Designing a helical binder for a CARD domain-containing protein

This site poses a problem of mixed chemistry. On a CARD domain-containing protein from Ignisphaera aggregans, helices present leucines, isoleucines and valines alongside arginines, lysines and glutamates. A binder has to cover the oily side chains without stranding the charged ones away from water or a partner.

Target sequence: MVKRKRDRLSILFDILKALSEEPQNPTKLAVLVNMPYDRLKKILDELVEKGLLQYEEQGRVRIYSLSKDGCKVYEELRRVRKVLQDYGLLD

The starting design is a 73-residue minibinder with two helices: QEEDEDDDDAVWPIIIDIAIAAFPPLVRVVRAFEANSSGGGDDDDEALRRALARAYREFQRIIDEAEEEEDDD

Structure prediction before any mutation:
Amino acid sequence: MVKRKRDRLSILFDILKALSEEPQNPTKLAVLVNMPYDRLKKILDELVEKGLLQYEEQGRVRIYSLSKDGCKVYEELRRVRKVLQDYGLLD
Amino acid sequence: QEEDEDDDDAVWPIIIDIAIAAFPPLVRVVRAFEANSSGGGDDDDEALRRALARAYREFQRIIDEAEEEEDDD
């Protein structure tokens, strides 16, 4: 059975949404967004580099959260997706 | 870390740049239309929503194509 892959904008949205609800360590976040840890970690590192995420270290674990810019991007994606969903234009 | 042919990590900077640069202006236009309600009626709203859907899907398509076309020396 061939399952349709989640597109990359949806992956980005899922990550931002999970972090908008609560800061997360990457292991738990990988479960929340249904993604292998190694792949998620690379995405998180890029999001931090672009300034959308920040993290603090608790022992050996990073706890990621949205930066101010990340919150803005999340809210903007959320609004676009909600409009599309409300009118049946988003799969 | 034994992933098959998972997606190329190089595409994520592009995706994030698109999200930073392109979505905020589009959302501002949407918010201005919603708040202003030109009184033009549902046709203007429908056209805006389809433009958003087109832009969203076009970004997805560009990302998928960039992943395939990116040449890395």

All structures and outcomes here are computed, and none has been confirmed by experiment. Each candidate adds mutations to the template, the best design so far, and is compared with it.

What follows from alanine in place of Val30 and leucine in place of Phe33, two first-helix residues that make no steady contact with the target? Predicted affinity is higher, and this candidate becomes the template. Ala30 rests against the target's Val80 and Val83, and Leu33 also meets Val83. Smaller side chains may let the helix settle closer, though neither mutation can be credited separately.

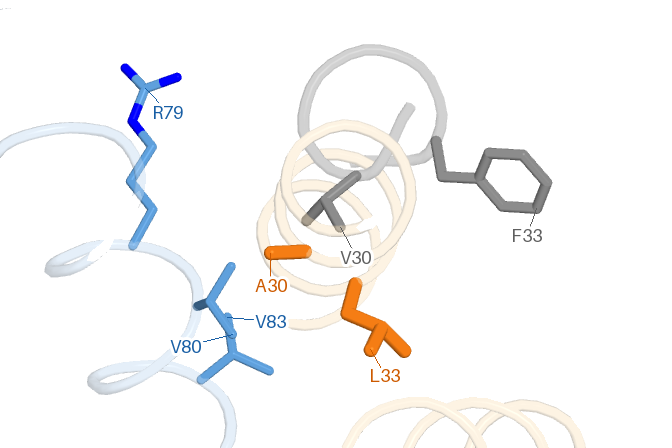
Alanine at 30 and leucine at 33 with the target's Arg79, Val80 and Val83; old side chains are gray, new ones orange and target residues blue. Here and below, any dashes link polar atoms that lie close in one sampled model; the description keeps to bonds found in a majority of the models.

The binder's Trp12 lies against the target's Arg8, Ile11, Leu12 and Ile43, and its Arg49, in the second helix, touches the target's Tyr87. How does a candidate fare with asparagine in place of Trp12 and methionine in place of Arg49? It is far less likely to bind, by the model, which finds no reliable placement for it. Small, polar asparagine probably cannot cover what the tryptophan ring does, although methionine may share the blame.

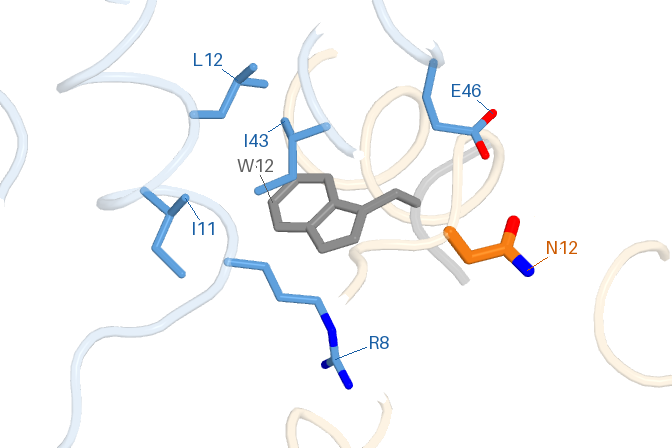
Asparagine at 12 with the target's Arg8, Ile11, Leu12, Ile43 and Glu46.

What about phenylalanine in place of Ala30 and tryptophan in place of the binder's Leu52, where the old residues share the target's Val80 and touch Val83 and Leu84, respectively? The pair is expected to hurt, and the template stands. The arrangement of the complex becomes uncertain, perhaps because the rings are too bulky for this closely packed surface.

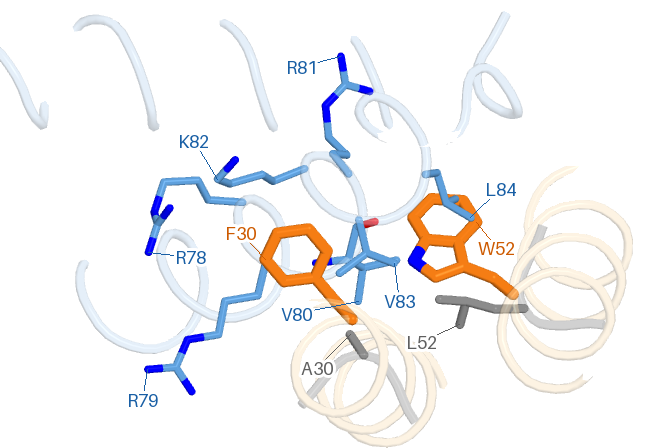
Tryptophan at 52 and phenylalanine at 30, overlaid on the earlier pose, with the target's Arg79, Val80, Val83 and Leu84.

The binder's Leu26 only grazes the target's Val80, while its Tyr56 contacts Leu9, Val80, Arg81, Leu84 and Leu90 and hydrogen-bonds to Arg81. What do valine in place of Leu26 and leucine in place of Tyr56 do? They are predicted to diminish binding greatly, and no dependable pose emerges. Leucine lacks both tyrosine's reach and its hydroxyl, making position 56 the likelier cause.

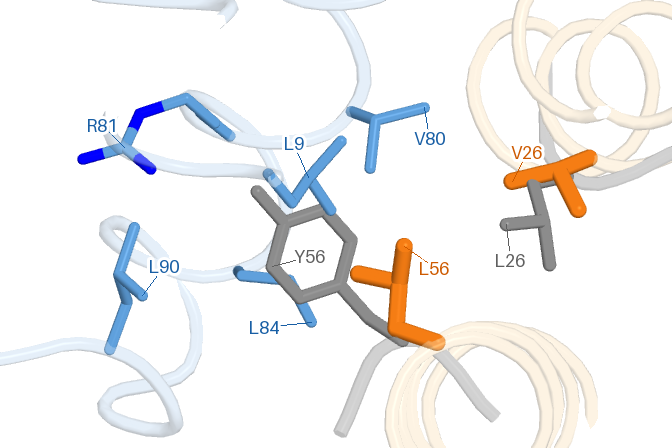
Leucine at 56 and valine at 26 with the target's Leu9, Val80, Arg81, Leu84 and Leu90.

Ile16 of the binder sits among the target's Glu46, Leu47, Lys50 and Leu52, and Phe59 just brushes the target's Leu9. How do methionine in place of Ile16 and proline in place of Phe59 compare? Predicted affinity is much lower, with the binder's position unresolved. Proline lacks the backbone hydrogen that a helix needs and may distort the second helix, so this says little about methionine.

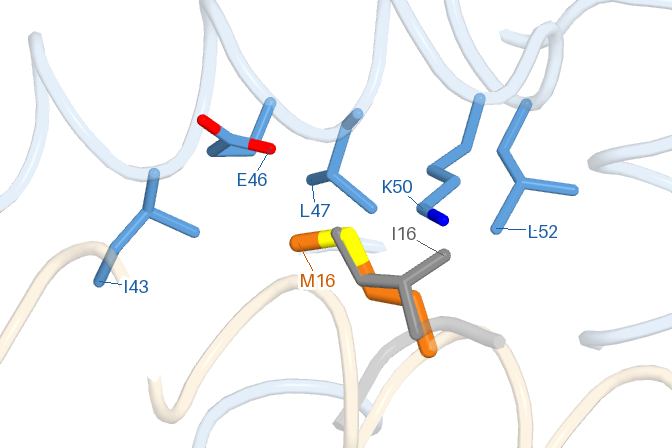
Methionine at 16 with the target's Ile43, Glu46, Leu47, Lys50 and Leu52.

Suppose tryptophan goes in place of Leu26, at the edge of the target's Val80, and glutamine in place of the binder's Leu52, which touches Val80 and Leu84. What results? The candidate is far less likely to bind, by the model, and cannot be placed with confidence. Glutamine brings a polar amide to an oily patch, and tryptophan may crowd it; either could be responsible.

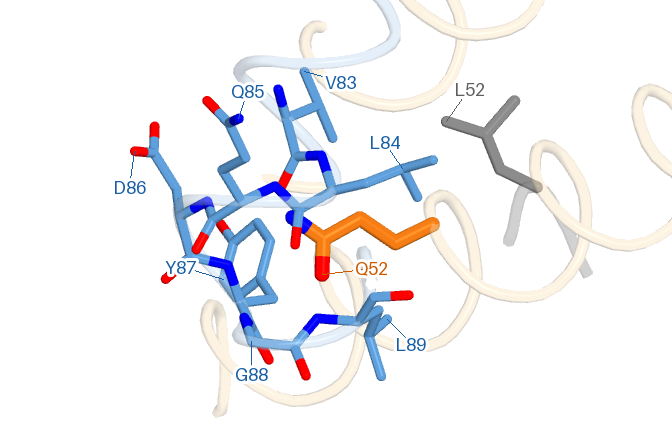
Glutamine at 52, overlaid on the earlier pose, with the target's Val83, Leu84, Tyr87 and Leu89.

What is the effect of arginine in place of Trp12 alone, at the contact with the target's Arg8, Ile11, Leu12 and Ile43? This mutation is expected to hurt badly, and it leaves no trustworthy pose. With nothing else changed, position 12 clearly matters to the prediction. The likely reason is the loss of a broad hydrophobic ring, compounded by a positive charge near the target's Arg8.

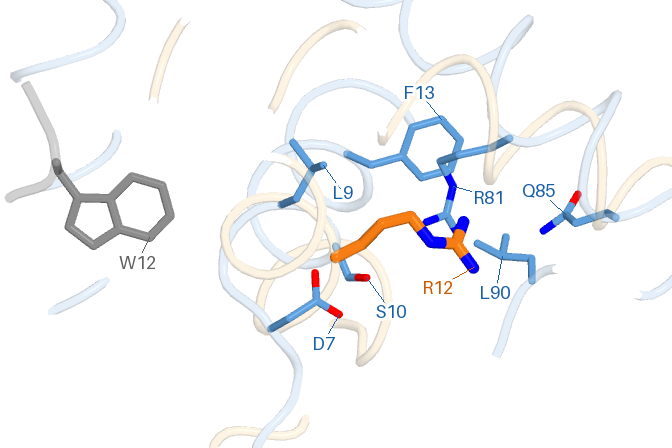
Arginine at 12, overlaid on the earlier pose, with the target's Asp7, Leu9, Ser10 and Phe13.

And arginine in place of Tyr56, whose ring lies among the target's Leu9, Val80, Leu84 and Leu90 while it hydrogen-bonds to Arg81? Predicted affinity falls far below the template's, and no convincing complex forms. Arginine is long and can hydrogen-bond, but its charge probably suits neither the leucines nor Arg81. Together with the leucine variant, this suggests a need for the aromatic ring.

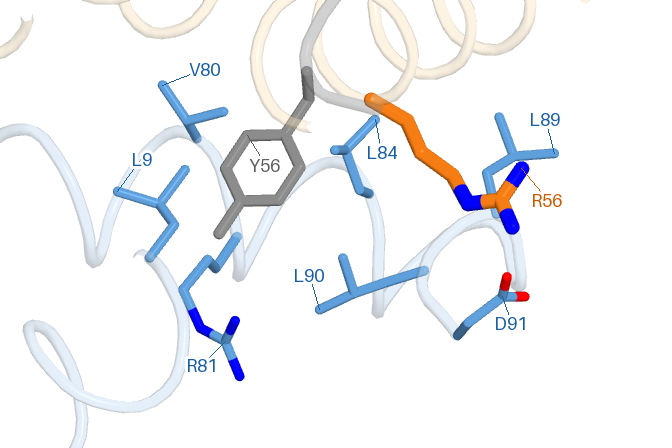
Arginine at 56, overlaid on the earlier pose, with the target's Leu9, Val80, Arg81, Leu84 and Leu90.

How does the binder respond to isoleucine in place of Trp12, its contact with the target's Ile11, Leu12 and Ile43, plus tyrosine in place of Asp17, which forms a salt bridge with the target's Lys50? The combination is predicted to diminish binding sharply, leaving the pose in doubt. Oiliness without tryptophan's breadth may be insufficient, but the simultaneous removal of the charge pair clouds that reading.

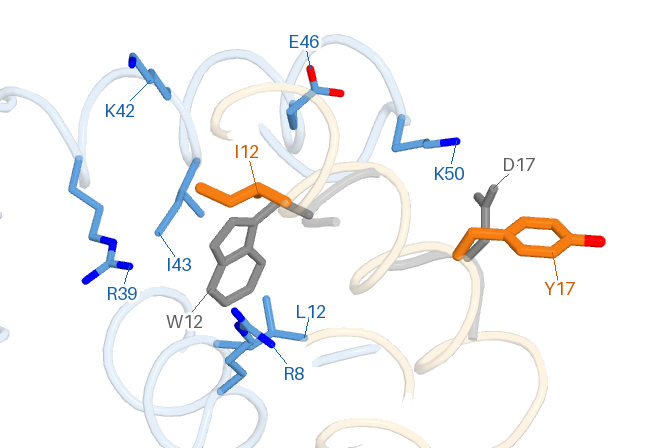
Isoleucine at 12 and tyrosine at 17, overlaid on the earlier pose, with the target's Arg8, Leu12, Ile43 and Lys50.

Early in the first helix, Asp9 forms a salt bridge with the target's Lys42, and Pro13 leans on the target's Glu46. What comes of alanine in place of Asp9 and serine in place of Pro13? This candidate is more likely to bind, by the model, and takes over as the template. Ala9 now touches Glu46, and Ser13 hydrogen-bonds to the target's Lys50. Removing a proline may steady the helix, and removing an acid may ease repulsion from Glu46, though the two effects are not separated.

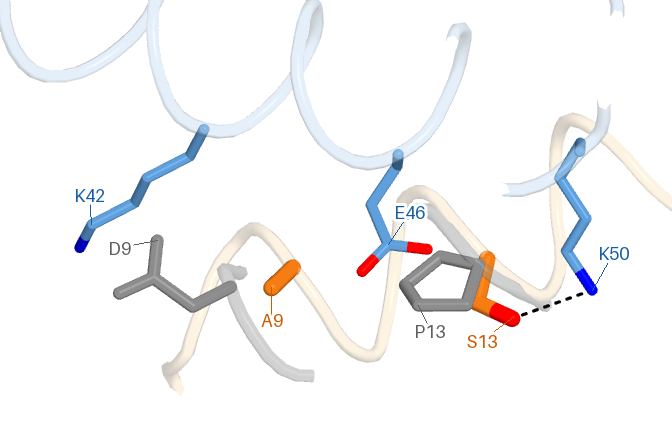
Serine at 13 and alanine at 9 with the target's Lys42, Glu46 and Lys50.

With Ser13 bonded to the target's Lys50 and Ala30 tucked against its Arg79, Val80 and Val83, what do tyrosine in place of Ser13 and glutamine in place of Ala30 bring? Predicted affinity is far lower, and the binder has no well-defined seat. Both mutations add bulk where small residues sit close to the target, so crowding is a plausible cause.

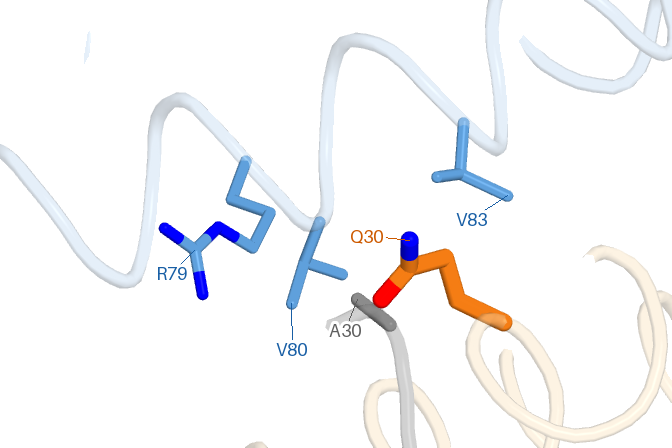
Glutamine at 30 with the target's Arg79, Val80 and Val83.

Phe23, in the first helix, presses on the target's Leu9 and Leu77. What happens with leucine in place of Phe23? It is predicted to boost binding greatly and is carried into the template. Leu23 keeps Leu77 and trades Leu9 for Glu76, while the binder's Leu26 gains contact with the target's Val80 and its Tyr56 reaches Leu77. The smaller side chain seems to let its neighbors pack more snugly.

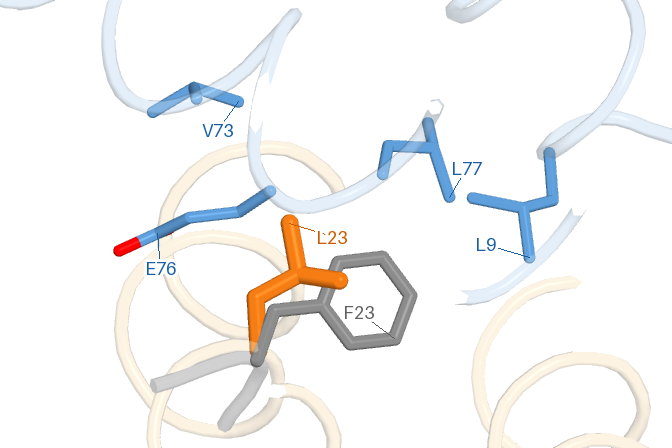
Leucine at 23 with the target's Leu9, Val73, Glu76 and Leu77.

The binder's Ile15 rests on the target's Arg8, so what does tyrosine in place of Ile15 do? By the model, the candidate is much less likely to bind. Tyr15 still touches Arg8, but the binder's Ala66 loses its backbone hydrogen bond to that arginine, and Tyr56 slips off the target's Leu77. The ring may disturb the seating of the second helix, although these changes hardly explain so large a drop.

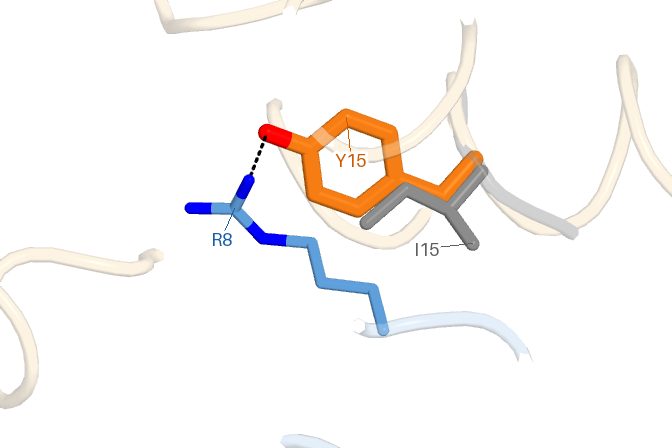
Tyrosine at 15 with the target's Arg8.

What of phenylalanine in place of both Asp17, which pairs with the target's Lys50, and Glu34, which pairs with its Arg79 and touches Val83? These mutations are expected to hurt severely, and the model cannot settle on a pose. Neutral rings cannot replace salt bridges, which probably accounts for the loss, though the share of each is unknown.

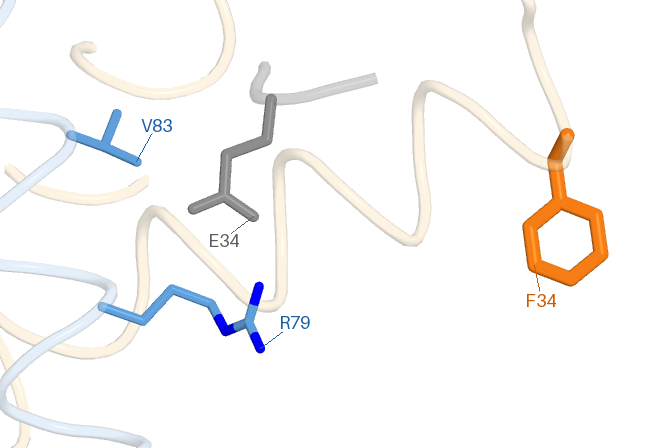
Phenylalanine at 34, overlaid on the earlier pose, with the target's Arg79 and Val83.

The binder's Asp4, in a loop, forms a salt bridge with the target's Arg39, and Ala30 meets the target's Val80 and Val83. How does proline in place of each fare? Predicted affinity is much lower, with no credible docking. Proline at 30 probably kinks the helix where it meets the target, and losing the charge at 4 may add to the damage.

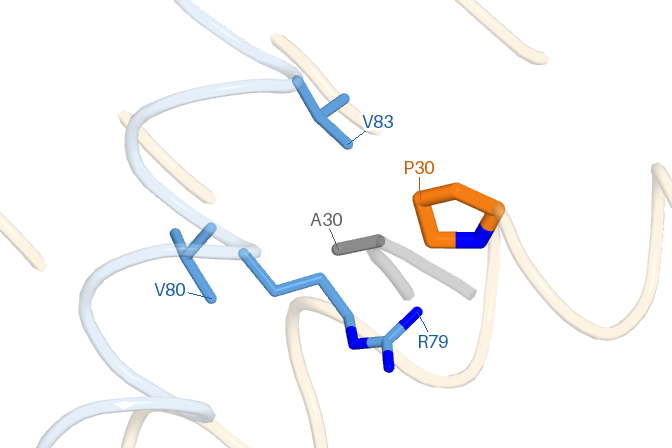
Proline at 30, overlaid on the earlier pose, with the target's Arg79, Val80 and Val83.

Ile20 of the binder touches the target's Leu52, and Ile63 lies against the target's Arg8 and hydrogen-bonds to it through the backbone. What changes with leucine in place of both? Predicted affinity is about the same, so the template is kept. Leu20 holds the same contact, and Leu63 keeps the hydrogen bond while its side chain shifts to the target's Leu9. The binder's Asp4 gains a salt bridge with the target's Arg6 as Tyr56 loses Leu77, changes that may offset each other.

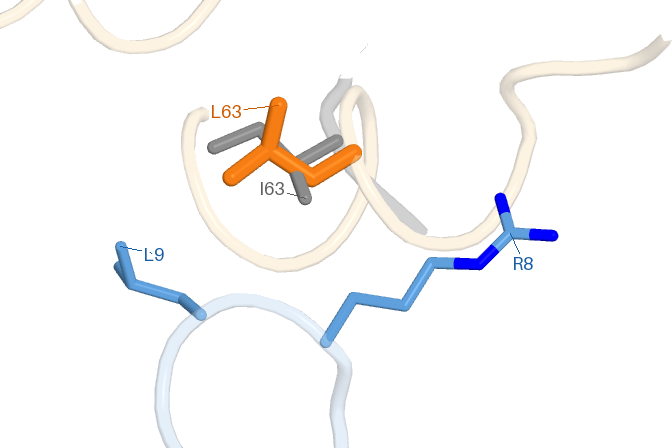
Leucine at 63 with the target's Arg8 and Leu9.

The best design overall carries Ala9, Ser13, Leu23, Ala30 and Leu33. Its modelled interface is confident, and its predicted affinity is far higher than that of the starting design.

Final sequence: QEEDEDDDAAVWSIIIDIAIAALPPLVRVARALEANSSGGGDDDDEALRRALARAYREFQRIIDEAEEEEDDD

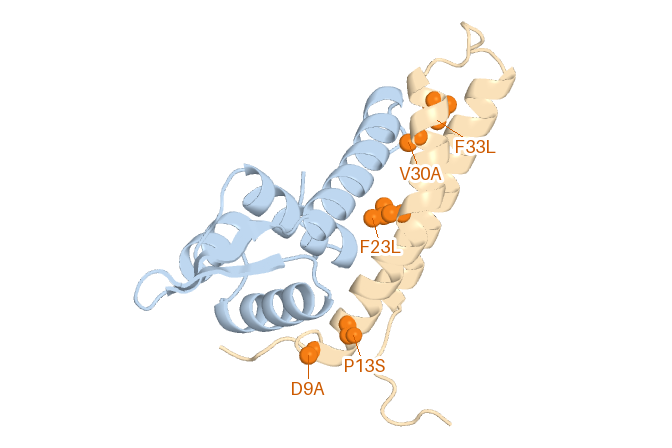
The whole final complex, with the target pale blue, the binder pale orange and side chains that differ from the start as orange spheres.

For this target, the predictions favor two aromatic anchors on the binder: Trp12 against the target's Arg8, Ile11 and Ile43, and Tyr56 among its leucines, with a hydrogen bond to Arg81. Around them they favor moderate aliphatic side chains, most clearly leucine at 23 against the target's Leu77 and isoleucine at 15 beside Arg8. Isoleucine and leucine appear interchangeable at 20 and 63.

Paired mutations give less certain support to small residues at binder positions 9, 13 and 30, leucine at 33 and 52, and acids at 17 and 34 facing the target's Lys50 and Arg79. The predictions argue against positive charge at either anchor and against the rings tried at 15 and 23, and they also suggest avoiding bulk at 30 and proline within the helices.